# Side-chain replacements in a minibinder against a sensor histidine kinase

Our target was a sensor histidine kinase from Actinomycetes, possibly a single domain of it: MILVLREDEEDGEDGSRPQPVLADLPRLVQESRDAGAEVELTDAVADPDALPAATARTAYRVVQEGLTNARKHAAGTRVRVALEGRPGDRLAIEIRNRLPAGPDAAPAIPGSGTGLVGLTERVRLVGGTLDHQAAGGEFRLRAWLPWPA

We began with this 68-residue minibinder: SPLPYKDPKDAVSWMRWLVELYVKDGGKSFSPAAREHLRDRLRSYYEYFKDRDPEAAAELLALLRRVQ

Co-folded model of the target and the binder:
């Protein structure tokens, strides 16, 4: 007689806190501050609970990538994060930081790895646009995400 | 008022970017509500800066004309 045990499916911690929402941004910002960043967050989003879950997850990843990118390429500089939007409009996001100055500083194109490429595709899947620019000693990552009523 | 930027250069840069997204396809990707919200934000920034930074206010009016 052979006893066959089935593997139990392990439910992840997402089940205990199941929203990838903008309310998680303060924790994300704190992680960046713990890594040495000076982060200013301006949240001007009206009715954030109305944001669709896929859009909220995408917005979270945009901010996460912006903060990670600033840490990699401009550690110790101030990072400014701004969000604005409301239902029936768009959700608009900007992350920006100054680039290191100096005679030996090579022009860096932040996100030359796979992070921004993959993020651009994820943003497109929710119907949005992701832009980035490194110019004038400053890097800017900007996203515009649809927000149906 | 939920204006994310109080620095005039930042506010103008932000609004210019949104206007450029609008103009890119003649505003076709903006719903009627989204178009009106864009105009309302431009007006709100204009009212905020008209007595604080007239140069920024003038730039915001120019942007507003592009989305009317």
């Amino acid at each position: 007689m052979i006893l066959v045990l089935r593997e139990d499916e392990e439910d992840g911690e997402d089940g205990s806190r199941p929203q990838p929402v903008l309310a998680d941004l303060p924790r994300l910002v704190q992680e960046s501050r713990d890594a040495g960043a000076e982060v200013e967050l301006t949240d001007a989003v009206a009715d954030p609970d109305a944001l669709p879950a896929a859009t909220a997850r995408t917005a979270y990843r945009v901010v996460q990538e912006g903060l990670t990118n600033a840490r990699k390429h401009a550690a110790g500089t101030r990072v400014r994060v701004a969000l604005e939007g409301r239902p029936g409009d768009r959700l608009a996001i900007e992350i920006r930081n100054r680039l290191p100055a100096g005679p030996d500083a090579a022009p860096a194109i932040p996100g030359s790895g796979t992070g921004l490429v993959g993020l651009t595709e994820r943003v497109r899947l929710v119907g949005g646009t992701l832009d980035h620019q490194a110019a004038g000693g400053e890097f800017r990552l900007r996203a515009w995400l649809p927000w149906p009523a | 008022s939920p204006l994310p930027y109080k620095d005039p250069k930042d506010a103008v840069s932000w609004m210019r970017w949104l206007v450029e997204l609008y103009v890119k396809d003649g505003g076709k990707s903006f719903s009627p509500a989204a178009r009106e919200h864009l105009r309302d934000r431009l007006r709100s920034y204009y009212e905020y800066f008209k007595d604080r930074d007239p140069e920024a206010a003038a730039e915001l009016l120019a942007l507003l004309r592009r989305v009317q």

The site lay on the target's strands, where charged residues such as E84, D89, R90 and E94 mixed with nonpolar ones such as A92, I93 and W144. The binder met it with two helices and neighbouring loops. All structures and binding effects here were computed, so however reasonable they seem, they remain unmeasured predictions.

Each design made one replacement in the reference, the best binder sequence up to that point.

## 1. S29N

We first replaced S29, a binder loop residue with a backbone hydrogen bond to target R90. S29N ranked about level with the starting sequence, which remained the reference. The asparagine lost that bond and only grazed target W144, suggesting that the bond contributed little.

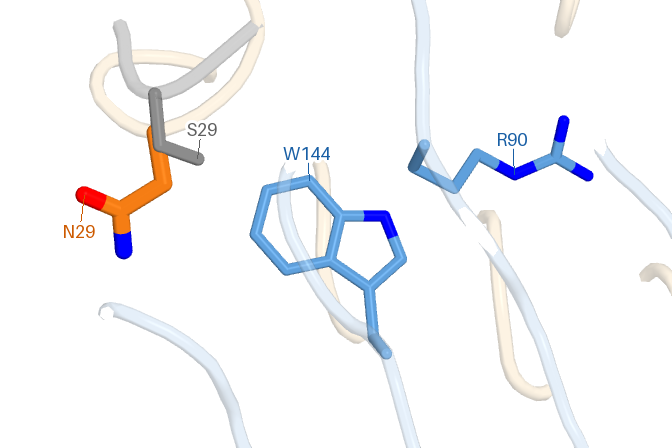
S29N near target R90 and W144, with the old side chain gray, the new one orange and target residues blue. Dashes in these pictures mark polar contacts in a single prediction; the description keeps to bonds found in a majority of the models.

## 2. R41Q

In the binder's second helix, R41 lay against target E84 and formed a salt bridge with it. R41Q was a better predicted binder and became the reference.

Glutamine hydrogen-bonded to both E84 and R90 of the target. Binder W14 also settled against E84, while the hydrogen bonds from S29 to target R90 and from H37 to target R86 disappeared. A neutral amide can donate and accept hydrogen bonds, which probably suited a spot between opposite charges.

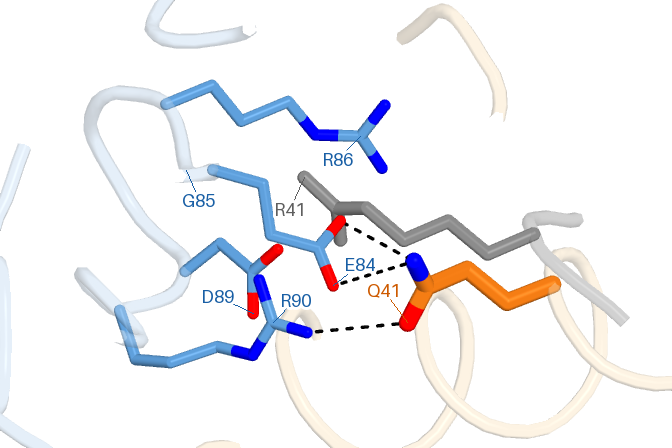
R41Q with target E84, R86, D89 and R90.

## 3. L21K

On the first helix, binder L21 rested against target W144. L21K left predicted binding essentially unchanged, and we kept the reference.

Lysine still touched W144, adding a hydrogen bond to target T129 and a salt bridge to target D131, while binder L18 met target R90. The cost of drawing charged groups out of water may have cancelled these gains.

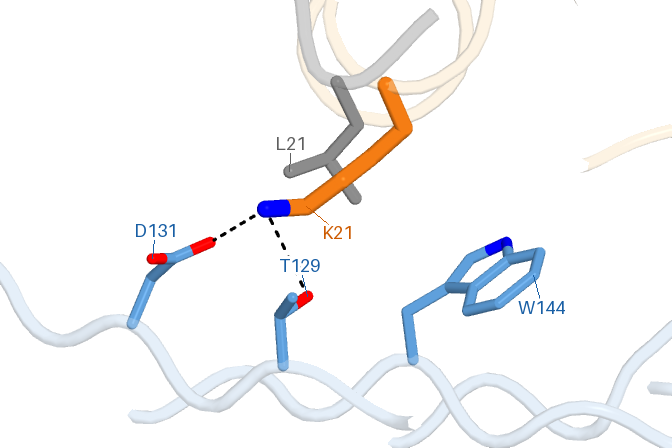
L21K beside target T129, D131 and W144.

## 4. L21V

Next, the same leucine against target W144 became valine. This replacement was predicted to strengthen binding, and it joined R41Q in the reference.

Valine kept the W144 contact. Elsewhere, binder S29 came to rest on W144 and Y5 on target E94. Perhaps the shorter side chain let the surfaces fit more closely.

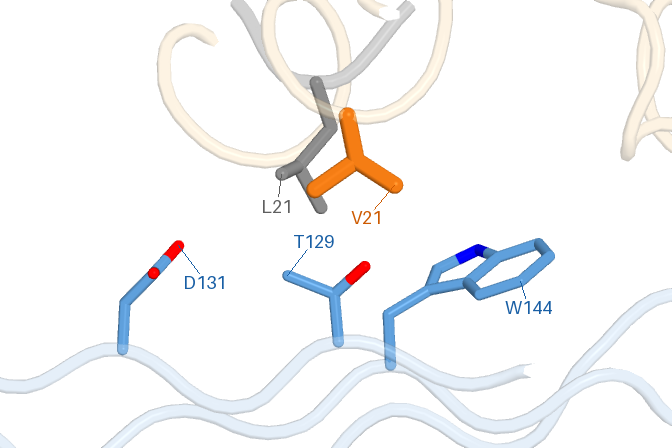
L21V beside target T129, D131 and W144.

## 5. Q41R

Q41R put arginine back where binder Q41 hydrogen-bonded to target E84 and R90. The design ranked far worse and was set aside.

The salt bridge to E84 returned, but the bond to R90 went, as did the packing of binder Y5 against target E94. Apparently, pairing with the acid could not make up for losing the link to its positive neighbour.

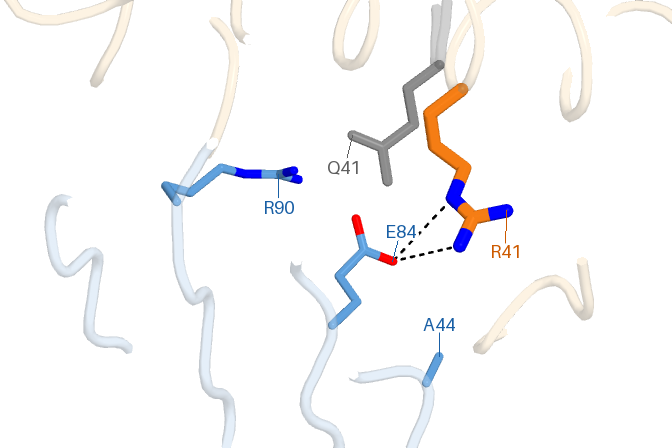
Q41R with target A44, E84 and R90.

## 6. S13N

Binder S13, in the first helix, hydrogen-bonded to target R140 and R142. S13N was predicted to be tolerated, with no real gain, so serine stayed. Asparagine kept the bond to R142 and leaned against R140. Either small polar side chain seemed adequate beside these arginines.

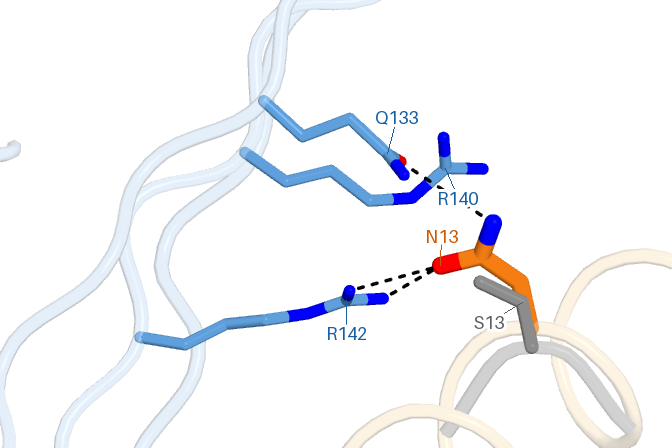
S13N near target Q133, R140 and R142.

## 7. S29M

Back in the loop, binder S29 now lay against target W144. With S29M the ranking hardly moved, and the reference stood. Methionine merely brushed target G127 and W144. Like asparagine earlier, it found little to hold, suggesting a position at the edge of the interface.

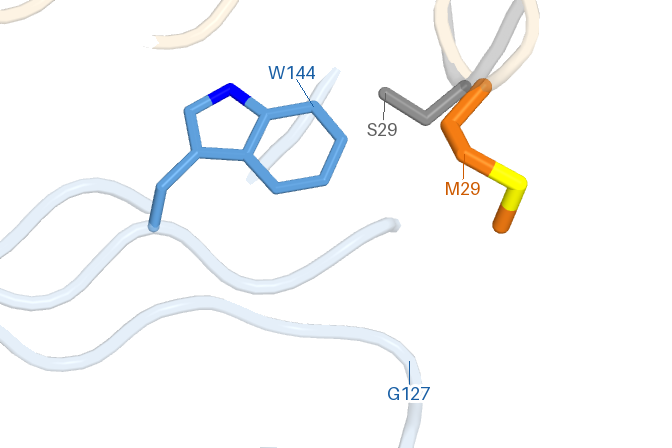
S29M near target G127 and W144.

## 8. Y5Q

In the binder's N-terminal loop, Y5 both touched and hydrogen-bonded to target E94. Y5Q was neither a better nor a poorer predicted binder, and was not retained. Glutamine made no lasting contact with the target, so the tyrosine's interactions were probably dispensable.

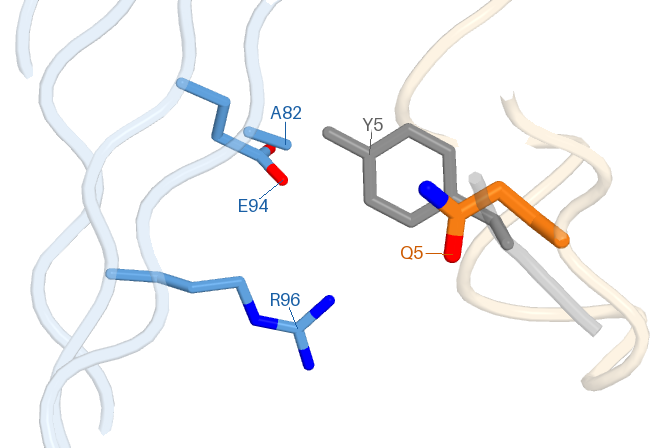
Y5Q near target A82, E94 and R96.

## 9. Q41H

Histidine was the next replacement for binder Q41, the link between target E84 and R90. Q41H was predicted to weaken binding, so glutamine stayed. Histidine hydrogen-bonded to E84 alone. Its rigid ring may have been unable to face both partners as the flexible glutamine did.

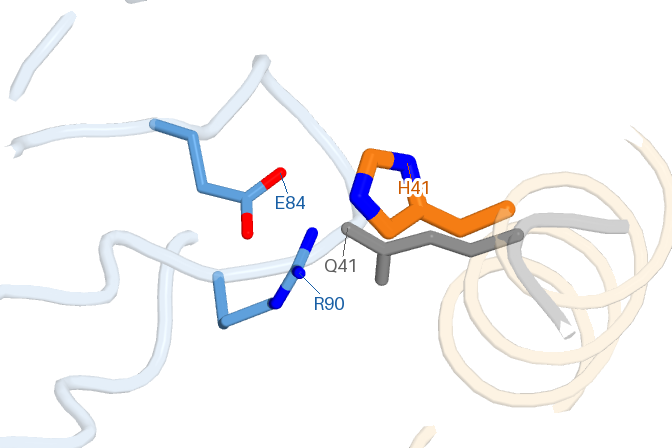
Q41H with target E84 and R90.

## 10. A34E

Binder A34, in the second helix, sat against target D89. A34E proved a much poorer predicted binder and was dropped.

Glutamate formed a salt bridge with target R90. However, binder W14 lost its hydrogen bond to target E84, and the packing of Y5 on target E94 and S29 on target W144 vanished. Binder P4 and Y5 instead met target E84 and A82, respectively. A larger, acidic side chain beside D89 plausibly shifted the binder, at a cost the salt bridge could not repay.

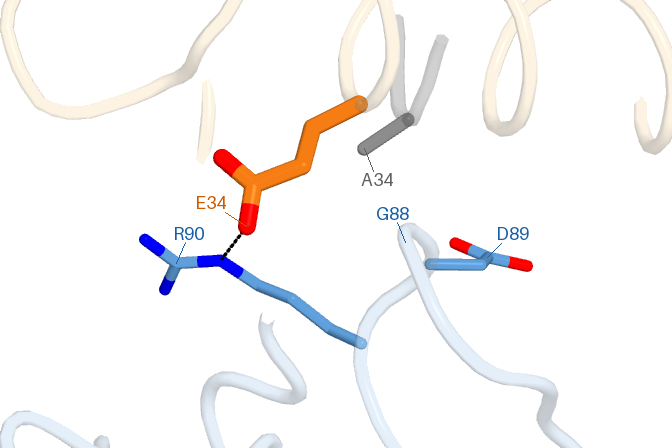
A34E beside target G88, D89 and R90.

## 11. P4V

Near the binder's N-terminus, P4 only skimmed target T42 and E84. P4V was predicted to be advantageous and entered the reference, alongside L21V and R41Q.

Valine rested against E84, although binder Y5 lost its packing against target E94. The branched side chain probably covered the nonpolar stem of E84 better than proline had.

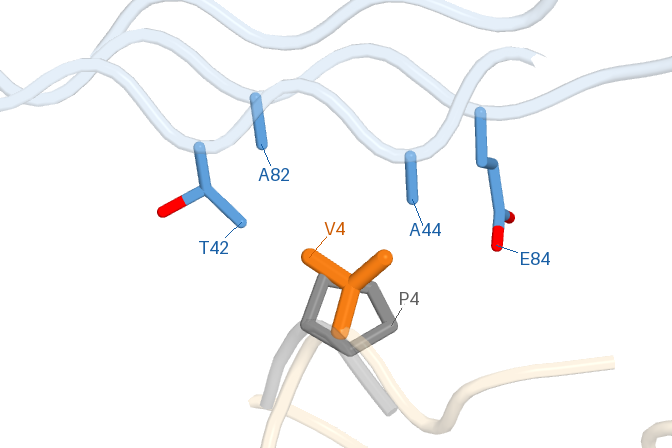
P4V near target T42, A44, A82 and E84.

## 12. W17I

Binder W17, in the first helix, hydrogen-bonded to target D131 and lay across target R142, A143 and W144. W17I ranked far worse, and tryptophan was kept.

The binder could no longer be placed reliably on the target, so there were no new contacts to interpret. Isoleucine lacks both the broad ring and its NH donor, and either loss could have mattered.

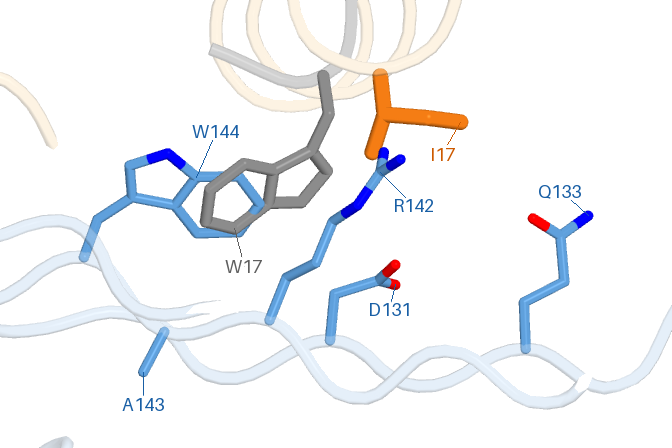
W17I with target D131, R142, A143 and W144.

## 13. Q41M

Q41M exchanged the binder glutamine bonded to target E84 and R90 for a nonpolar side chain of similar length. It was predicted to be severely damaging and went no further. Methionine touched E84 but hydrogen-bonded to neither residue, suggesting that filling the space was insufficient without the amide.

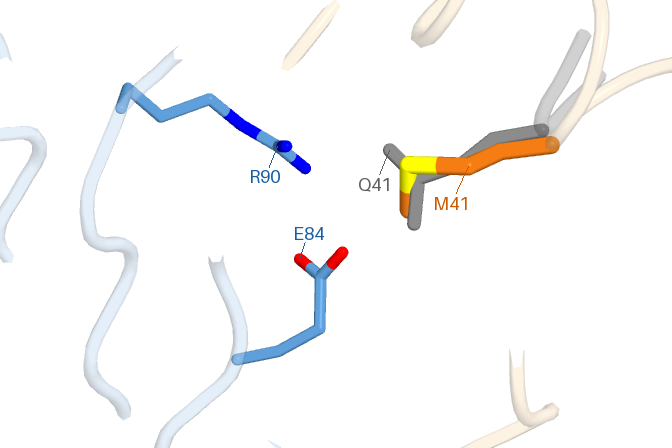
Q41M with target E84 and R90.

## 14. Y5W

By now, binder Y5 held only its hydrogen bond to target E94. The replacement Y5W gave a poorer predicted binder, leaving the reference unchanged.

Tryptophan kept a bond to E94 and spread over target A82, E84 and E94, which on its own would not explain the decline. Binder D10, however, came near target E138, and repulsion between these acids may have contributed.

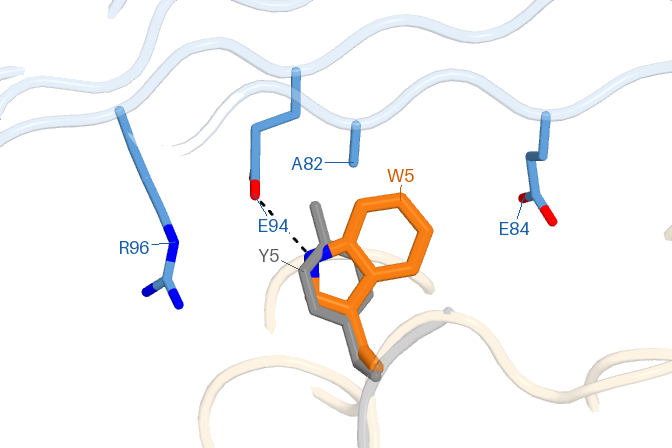
Y5W near target A82, E84, E94 and R96.

## 15. Q41R

With V4 now present, arginine again replaced the binder glutamine that joined target E84 and R90. Q41R was predicted to weaken binding greatly and was discarded.

Arginine formed its salt bridge to E84 but also brought its positive charge close to R90. Likely repulsion added to a pattern: every alternative to glutamine lacked the hydrogen bond to R90, and every one ranked lower.

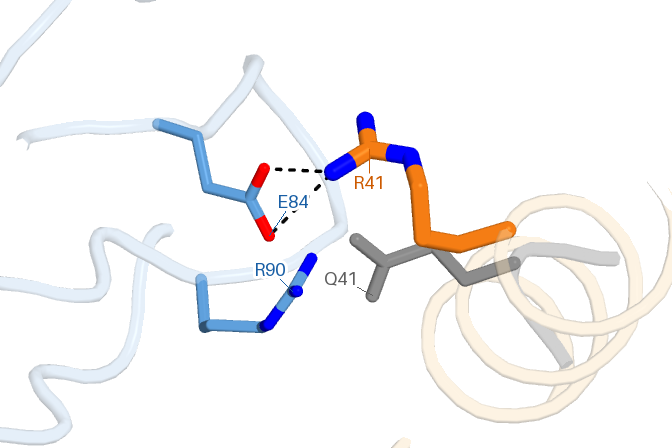
Q41R with target E84 and R90.

## 16. V4A

V4A shortened the binder valine that rested against target E84. It ranked worse, so valine remained.

Alanine had no persistent contact with the target, and binder D10 again approached target E138. A methyl group was probably too short to reach E84, consistent with valine's advantage over the lightly touching proline.

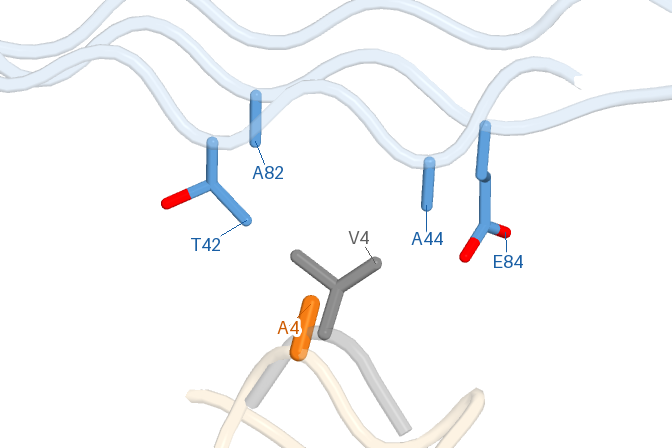
V4A near target T42, A44, A82 and E84.

## What the predictions favored

The best design combined P4V, L21V and R41Q. It ranked far better than the start and had a confidently predicted interface.

Its sequence was: SPLVYKDPKDAVSWMRWLVEVYVKDGGKSFSPAAREHLRDQLRSYYEYFKDRDPEAAAELLALLRRVQ

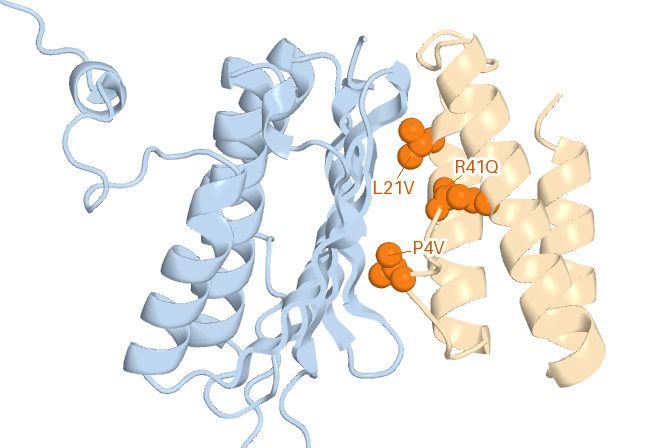
The final complex, with the target pale blue, the binder pale orange and side chains that differ from the start as orange spheres.

In the model, the binder's first helix laid W14 over target E84, A92, I93, E94 and R142, while D10 formed salt bridges with target R96 and R140. Binder F30 met target W144, S31 hydrogen-bonded to the backbone of target G88, and H37 engaged target R86 and D89. None of these binder residues was replaced, so their individual importance remained untested.

Among the tested positions, the predictions most strongly favored tryptophan at binder 17, lying over target R142 to W144 and bonding to D131; a neutral amide at binder 41, linking target E84 and R90; and small alanine over glutamate at binder 34, beside target D89. They also favored compact, branched valines at binder 4 and 21, against target E84 and W144. Binder 13 accepted either serine or asparagine, and 29 was permissive.

The predictions argued against isoleucine at binder 17, arginine, histidine or methionine at 41, alanine at 4 and tryptophan at 5. Above all, they gave no reason to chase salt bridges on this surface of mixed charges: those introduced at binder 21, 34 and 41 never improved predicted binding.